# Editing a minibinder against a VOC domain-containing protein

The target, a VOC domain-containing protein from Pseudomonadota (possibly one domain of it): MKNAISWVEIPSTQLEQAQAFYQAVLNCSLRREPMGPSEGAVFPYEGEGVGGALIAGPTASAPGAGGVLVYLDASPSLDAALARVIQAGGSIALPRQALPPGMGFFAHIVDLDGNRVGLHALA

The starting minibinder, 75 residues long: GRLERIRAFAEEHATDVDPGPENALKHVNEDGYEVVPLSEEDPDGLVVIRILDPELGRAIVYTVPKKAWDEFEAQ

Predicted starting complex, target first:
């Protein structure tokens, strides 16, 4: 097994606003795609990289602070991403924490739908 | 008062300023601001401050060095 996950979904009831939030926080562009009866905003990924999407509609789980915690790639800078979380209207549930040397830093945020999401970067 | 001192501090020390979205007004306190340290114990870290701007109807977001904020608070 190369990776423990092959896809990730973050639920939203306000997909346009959620897309804008994550594009600002991660400094990236998401692409809107139909996903069966639901609609997604797909995070960028390359080659055999693991992808994921924001998802809204009947197949989406309910947004919230409980359950699975996913860590998104906030490279190159966790502090810059956290500042953009605040700028985009989110909040910080756990401020920046150091991991063992060489493993980087992480934090937990709350997005516009109330999901608790992790962020990780090596700096 | 304190809000006016915080606004003057933020305007003087900010390394970044963002107008913020309208939906962030719920985060400011009764005095019209919110202080968000991005780390708990890193003296080289950042503090982000939301400050109500009544003319714009927004909470303007200032990013300041934690060292500067700690010195301001010590006064």
């Amino acid at each position: 097994m190369k990776n423990a996950i092959s896809w990730v979904e973050i639920p939203s009831t306000q997909l346009e606003q959620a897309q804008a939030f994550y594009q600002a926080v991660l400094n990236c562009s998401l692409r809107r795609e139909p996903m069966g009866p639901s609609e997604g905003a797909v995070f960028p990924y390359e080659g055999e990289g693991v992808g994921g999407a924001l998802i809204a509609g009947p197949t989406a789980s309910a947004p919230g602070a409980g359950g699975v915690l996913v860590y998104l790639d906030a490279s190159p800078s966790l502090d810059a991403a956290l500042a953009r979380v605040i700028q985009a209207g989110g909040s910080i549930a756990l401020p920046r924490q150091a991991l063992p040397p060489g493993m980087g830093f992480f934090a937990h945020i709350v997005d516009l739908d109330g999901n608790r999401v992790g962020l990780h970067a090596l700096a | 008062g304190r809000l006016e001192r915080i606004r003057a501090f933020a305007e003087e020390h900010a390394t970044d300023v963002d107008p913020g979205p309208e939906n962030a007004l719920k985060h400011v306190n009764e005095d019209g601001y919110e202080v968000v340290p991005l780390s708990e114990e890193d003296p080289d870290g950042l503090v982000v401050i939301r400050i109500l701007d009544p003319e714009l109807g927004r909470a303007i977001v200032y990013t300041v060095p934690k060292k500067a904020w700690d010195e301001f608070e010590a006064q």

The site spans a target helix carrying Leu82, Ala83, Ile86 and Gln87, a turn at Gly89 and Gly90, a strand bearing Ile92, and a loop with Pro95 and Arg96. All complexes here are modelled, and the binding outcomes are predicted from them rather than measured.

Each trial edits the incumbent, the best design so far. Residues belong to the binder unless marked as the target's.

## Aspartate 16 to asparagine, leucine 38 to asparagine

Q: Might these two asparagines weaken predicted binding?

A: Yes, greatly. In the starting design, Asp16 hydrogen-bonds to target Gln87, while Leu38 rests against target Leu82 and Ala83. The variant cannot be placed reliably. A polar amide plausibly suits that nonpolar patch poorly, though either edit could be responsible.

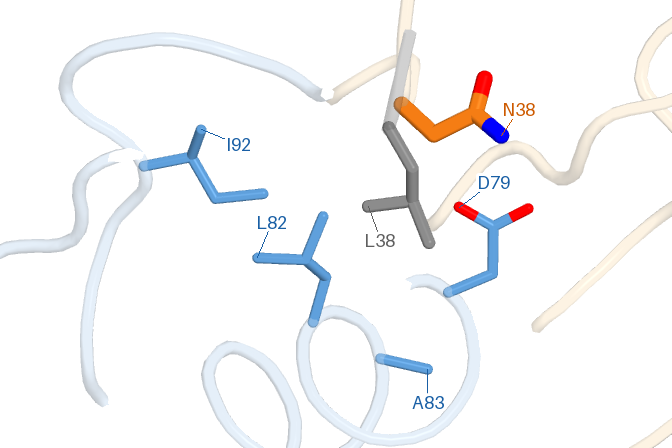
Leucine 38 (gray) to asparagine (orange), overlaid on the incumbent's pose, with target Asp79, Leu82, Ala83 and Ile92 in blue. These views use one predicted model apiece and draw its polar contacts as dashes; only those that persist from model to model count as bonds in the text.

## Aspartate 16 to threonine, alanine 24 to serine

Q: Where does the prediction put this pair: stronger, weaker or unchanged?

A: Much weaker. Asp16 reaches target Gln87 and Ala24 grazes target Gly89, but the variant has no dependable binding position to show which change matters.

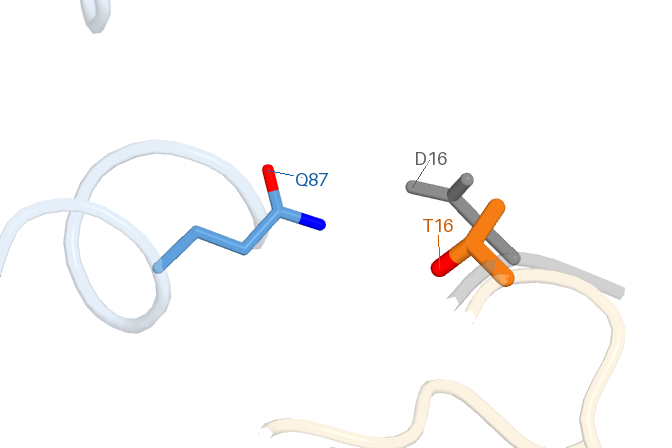
Aspartate 16 to threonine, beside target Gln87.

## Valine 36 to methionine, arginine 50 to phenylalanine

Q: Is this variant predicted to improve on the incumbent?

A: No, it is a large step backward. Val36 touches target Ile86 and Ile92, and Arg50 hydrogen-bonds to the backbone of target Ile86 and Gly90. Phenylalanine's ring cannot make those bonds, which may help explain why no convincing complex emerges.

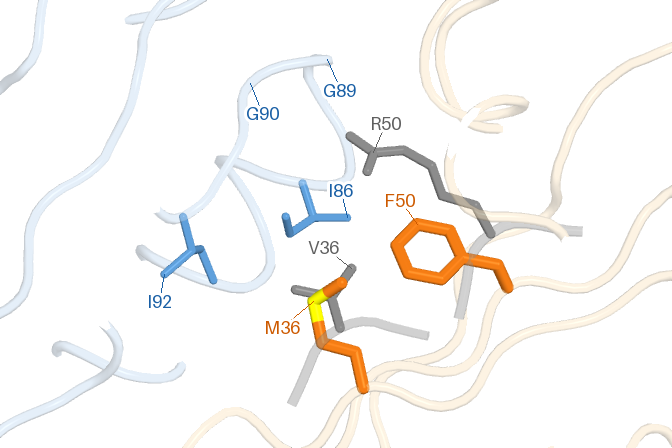
Arginine 50 to phenylalanine and valine 36 to methionine, near target Ile86, Gly90 and Ile92.

## Arginine 50 to alanine, valine 61 to isoleucine

Q: Should we expect a weaker binder from these edits?

A: Yes, the prediction is far weaker. Val61 originally meets target Gln87, and the new contacts are uncertain. Alanine cannot replace Arg50's bonds to the target backbone, a likely cost, although the isoleucine may also contribute.

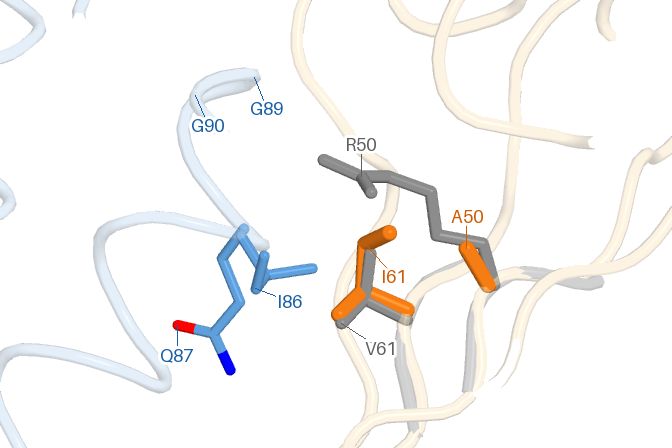
Arginine 50 to alanine and valine 61 to isoleucine, near target Ile86, Gln87 and Gly90.

## Aspartate 16 to histidine, valine 61 to tyrosine

Q: Stronger, weaker or no change: which fits this pair?

A: Weaker, by a wide predicted margin. Both original residues contact target Gln87. Two rings might crowd it, but the variant's placement is too doubtful to tell.

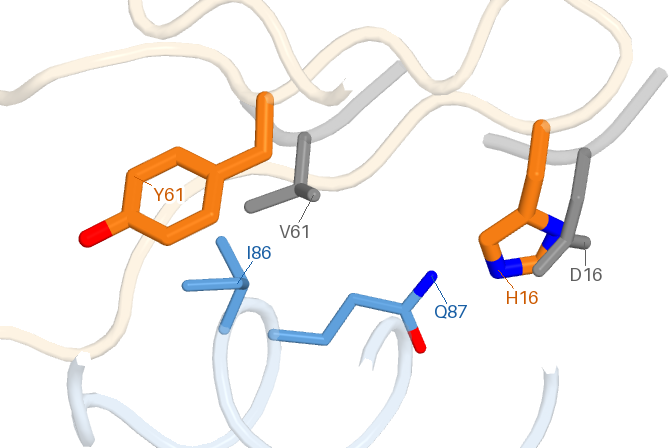
Valine 61 to tyrosine and aspartate 16 to histidine, beside target Ile86 and Gln87.

## Leucine 38 to phenylalanine, serine 39 to aspartate, glutamate 40 to aspartate

Q: Does this loop improve predicted binding?

A: No, it fares far worse. Leu38 shares a backbone hydrogen bond with target Arg96, Ser39 leans on that arginine, and Glu40 meets target Pro95. The variant finds no clear seat. Added bulk at 38 could displace the loop, but the three effects are inseparable.

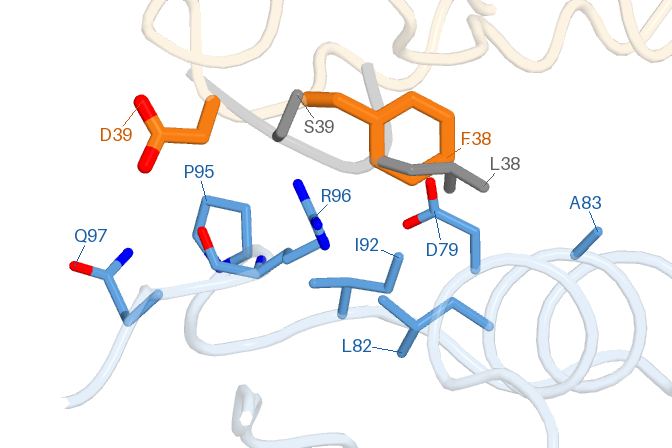
Leucine 38 to phenylalanine and serine 39 to aspartate, overlaid on the incumbent's pose near target Leu82, Ala83 and Arg96.

## Glutamate 40 to leucine, arginine 50 to glycine

Q: Would these edits make the modelled binding weaker?

A: Yes, much weaker. Neither Glu40's contact with target Pro95 nor Arg50's bonds have a trustworthy counterpart in the variant. Suspicion again falls on losing the arginine, though it never changes alone.

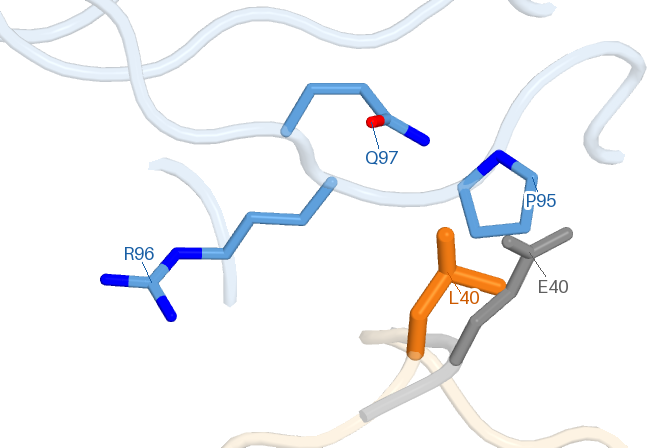
Glutamate 40 to leucine, beside target Pro95, Arg96 and Gln97.

## Alanine 24 to tyrosine

Q: How would you sort alanine 24 to tyrosine: stronger, weaker or unchanged?

A: Far weaker, by prediction. Ala24 only brushes target Gly89, and with tyrosine the binding arrangement becomes uncertain. There is probably too little room for a large ring beside the target's turn.

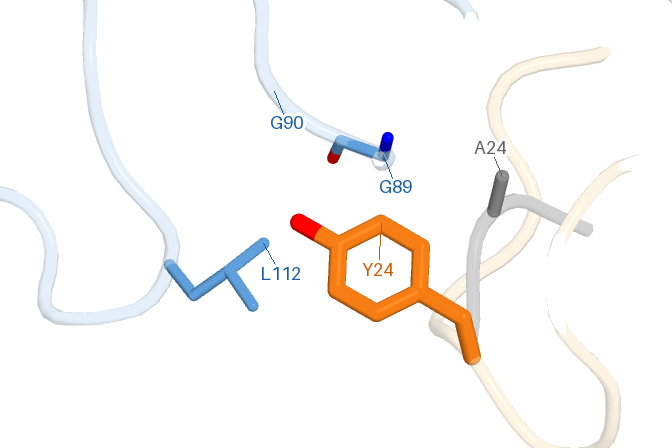
Alanine 24 to tyrosine, overlaid on the incumbent's pose near target Gly89, Gly90 and Leu112.

## Valine 28 to leucine

Q: Is valine 28 to leucine a predicted improvement?

A: Yes, and the variant becomes the incumbent. Neither side chain keeps steady contact with the target from this loop position, so the contacts do not explain the gain.

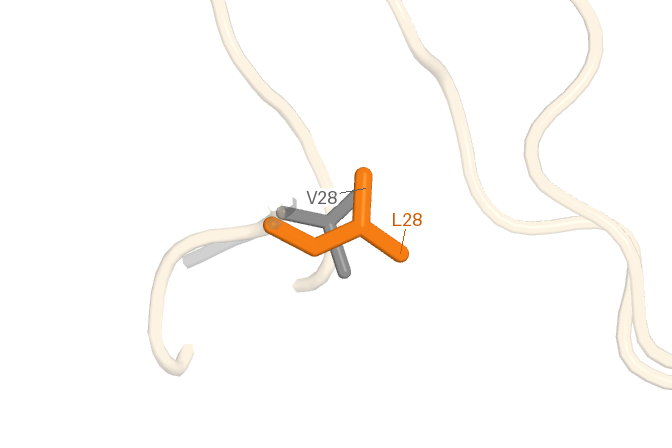
Valine 28 to leucine, with no target residue close enough to draw.

## Aspartate 18 to threonine, proline 37 to phenylalanine, aspartate 42 to glycine

Q: Might this trio lower predicted affinity?

A: Yes, sharply. In the incumbent, Asp18 touches target Gln87, Pro37 skims target Pro95, and Asp42 forms a salt bridge with target Arg96. The variant has no credible placement. Lost charge or altered backbone flexibility could each contribute.

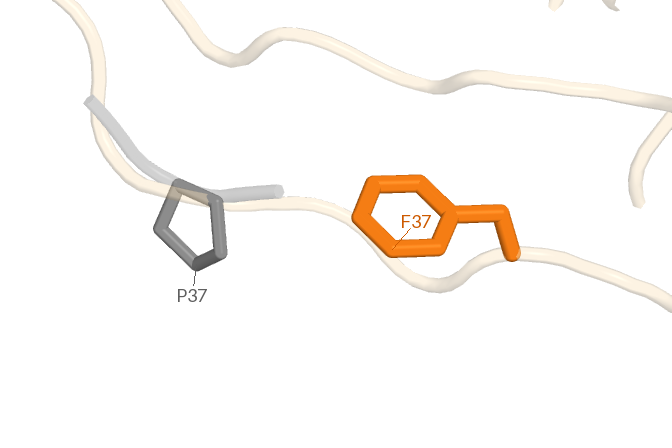
Proline 37 to phenylalanine, overlaid on the incumbent's pose, with no target residue close enough to draw.

## Glycine 20 to alanine, glutamate 41 to asparagine

Q: Does predicted binding rise, fall or hold?

A: It roughly holds, and the incumbent stays. Position 20 still grazes target Gln87, and position 41 still lacks a steady partner. Asp18 loses contact with target Gln87 and Pro21 with target Gly89, at no evident net cost.

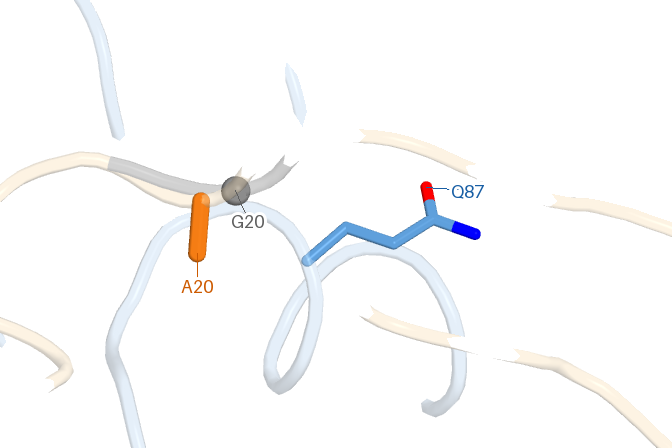
Glycine 20 to alanine, beside target Gln87.

## Aspartate 42 to glutamate, valine 48 to alanine

Q: Is this pair expected to beat the incumbent?

A: Yes, and both edits are carried forward. Glu42 only brushes target Arg96, where Asp42 makes a salt bridge. Ala48 keeps valine's contact with target Ile86 but gives up target Ala83.

Elsewhere, Asp44 gains a salt bridge to target Arg96, Leu38 reaches target Ile92, and Leu46 meets target Asp79. The benefit may come from this resettling, which neither edit can claim alone.

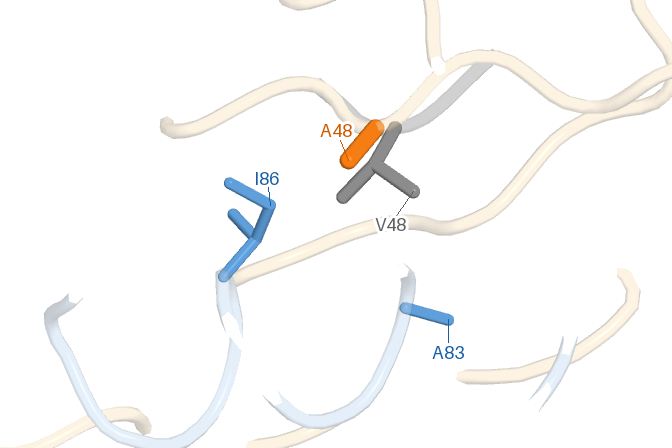
Valine 48 to alanine, beside target Ala83 and Ile86.

## Glycine 20 to alanine

Q: Does glycine 20 to alanine, by itself, weaken predicted binding?

A: Yes, so it is set aside. Alanine, like glycine, scarcely reaches target Gln87, while Pro21 loses contact with target Gly89. The methyl group may shift this proline-containing loop, although the same loss is tolerated in the earlier paired trial.

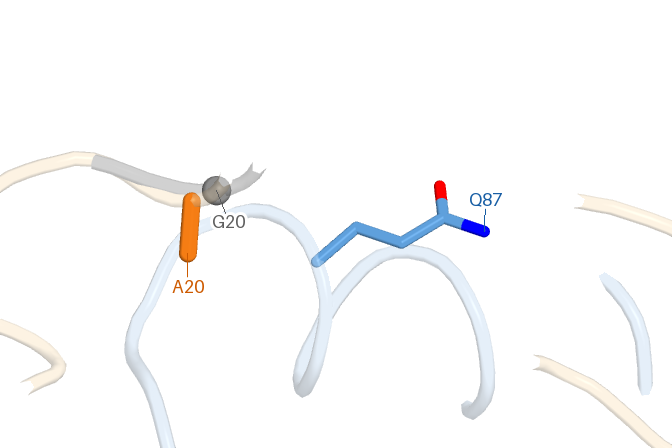
Glycine 20 to alanine, near target Gln87.

## Proline 21 to serine

Q: Which bin suits proline 21 to serine: stronger, weaker or no change?

A: Essentially no predicted change, so the incumbent stays. Pro21 lies against target Ala88 and Gly89. Serine keeps the former contact and adds a backbone hydrogen bond with target Gln87, while Asn23 reaches target Leu112. Gains and losses apparently balance.

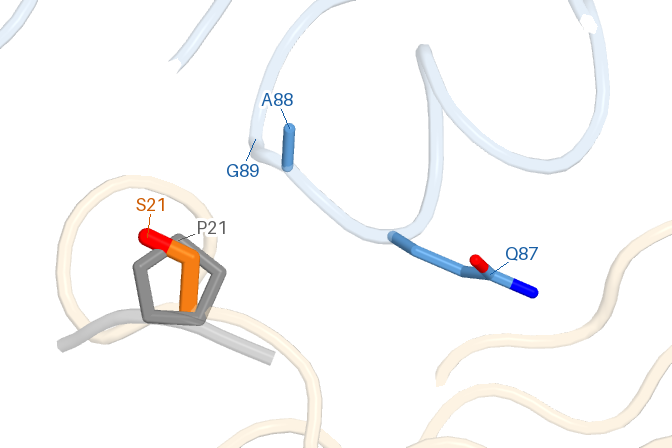
Proline 21 to serine, beside target Gln87, Ala88 and Gly89.

## Aspartate 18 to glutamate, glycine 20 to alanine, proline 21 to serine

Q: Is this combination predicted to be an improvement?

A: Yes, and all three edits enter the incumbent. Glu18 keeps aspartate's contact with target Gln87, Ala20 now sits against that glutamine, and Ser21 bonds to its backbone. Asn23 gains contact with target Leu112 and His27 with target Gly89. Meanwhile, Asp16 loses its bond to target Gln87, and Leu38 leaves target Ile92.

Alanine may fit better once its neighbour is no longer a rigid proline, but the contribution of Glu18 is not isolated.

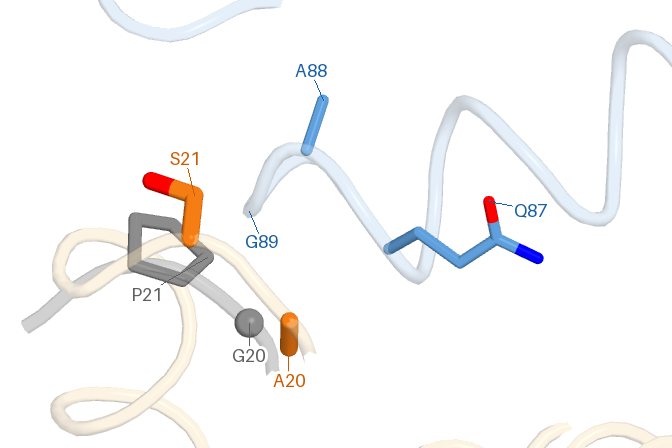
Proline 21 to serine and glycine 20 to alanine, beside target Gln87, Ala88 and Gly89.

## Alanine 24 to leucine, leucine 38 to glutamate, glutamate 40 to threonine

Q: Could these edits give a weaker binder?

A: Yes, far weaker in the prediction. Ala24 lightly touches target Ile86 and Gly89, Leu38 covers target Leu82 and Ala83, and Glu40 meets target Pro95. The variant's position is unresolved. Crowding at 24 and a charge on the nonpolar patch are both plausible causes.

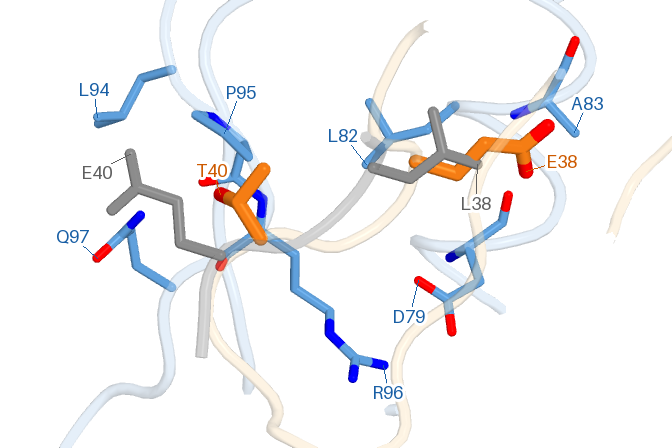
Leucine 38 to glutamate and glutamate 40 to threonine, overlaid on the incumbent's pose near target Leu82, Ala83 and Pro95.

## Glutamate 42 to aspartate

Q: Is glutamate 42 to aspartate stronger, weaker or equivalent?

A: About equivalent, as computed, and Glu42 stays. In this incumbent glutamate forms a salt bridge with target Arg96, and aspartate does too, suggesting either acid serves. Glu40's contact with target Pro95 and Asp44's bridge to target Arg96 disappear with little effect.

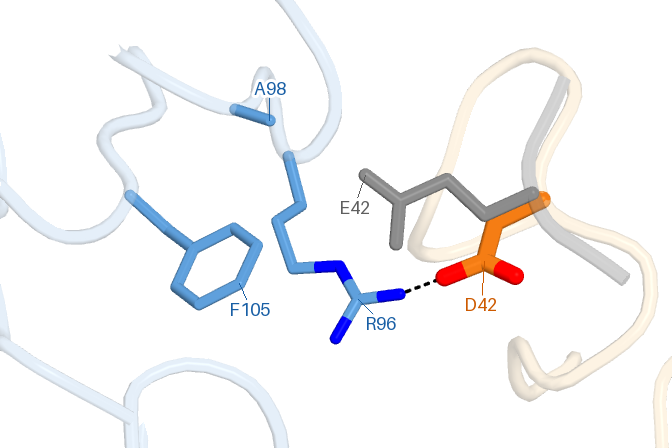
Glutamate 42 to aspartate, near target Arg96, Ala98 and Phe105.

## Serine 21 to isoleucine

Q: Does the prediction favor serine 21 to isoleucine over the incumbent?

A: No, it is a major setback. Ser21 bonds to the backbone of target Gln87 and touches target Ala88, whereas isoleucine yields no well-defined complex. Since proline and serine are both tolerated, branched bulk is the likely problem.

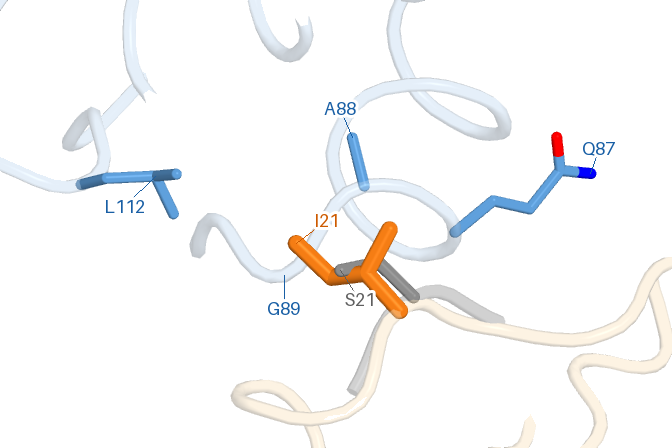
Serine 21 to isoleucine, near target Gln87, Ala88, Gly89 and Leu112.

## Valine 36 to tyrosine, valine 61 to isoleucine

Q: Might replacing these valines weaken predicted binding?

A: Yes, greatly, so both valines stay. Val36 contacts target Ile86 and Ile92, and Val61 contacts target Ile86 and Gln87. The variant cannot be positioned with confidence, perhaps because one or both larger side chains overfill this area.

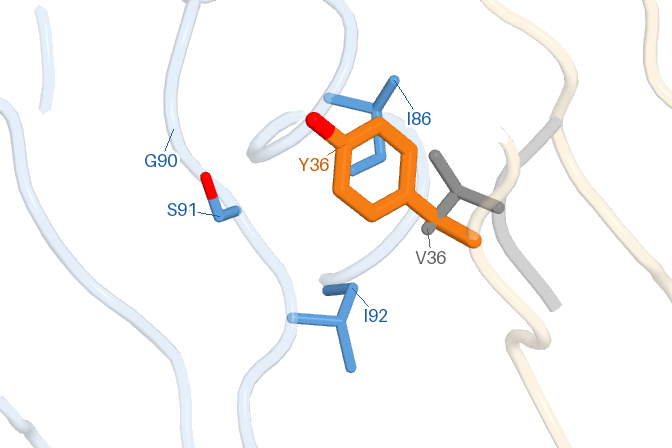
Valine 36 to tyrosine, near target Ile86, Gly90, Ser91 and Ile92.

## The resulting design

The best design overall: GRLERIRAFAEEHATDVEPASENALKHLNEDGYEVVPLSEEEPDGLVAIRILDPELGRAIVYTVPKKAWDEFEAQ

It carries aspartate 18 to glutamate, glycine 20 to alanine, proline 21 to serine, valine 28 to leucine, aspartate 42 to glutamate and valine 48 to alanine. It is predicted to bind far better than the start, with a confidently modelled interface.

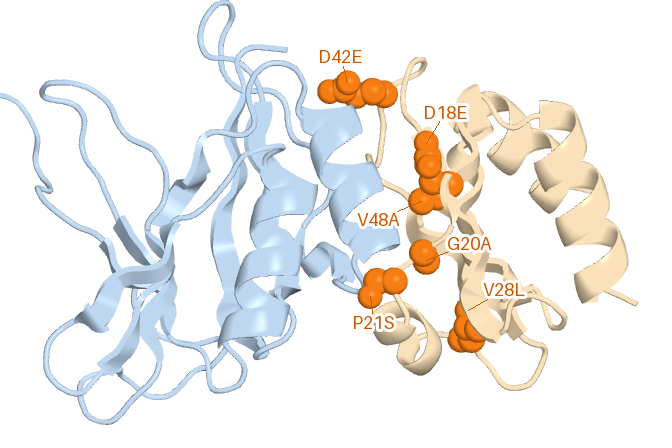
The final complex, with the target pale blue, the binder pale orange and the changed side chains as orange spheres.

## What this target wants

The predictions favor modest nonpolar side chains along the target helix: Val36, Ala48 and Val61 around target Ile86, and Leu38 against target Leu82 and Ala83. They also favor keeping Arg50 and His27, whose polar side chains hydrogen-bond to the target backbone around the turn.

Near target Gln87, the preferred combination is Glu18 with small residues, Ala20 and Ser21, although neither small residue helps alone. Facing target Arg96, the models favor acidic side chains, with either acid at 42 and Asp44 nearby. Leu28 helps without a steady target contact.

The clearest things to avoid are bulky residues at 21 and 24, where single edits sharply reduce predicted binding. Replacing Arg50 or Leu38, or enlarging Val36 or Val61, also looks unfavorable, though that evidence comes entirely from combined edits.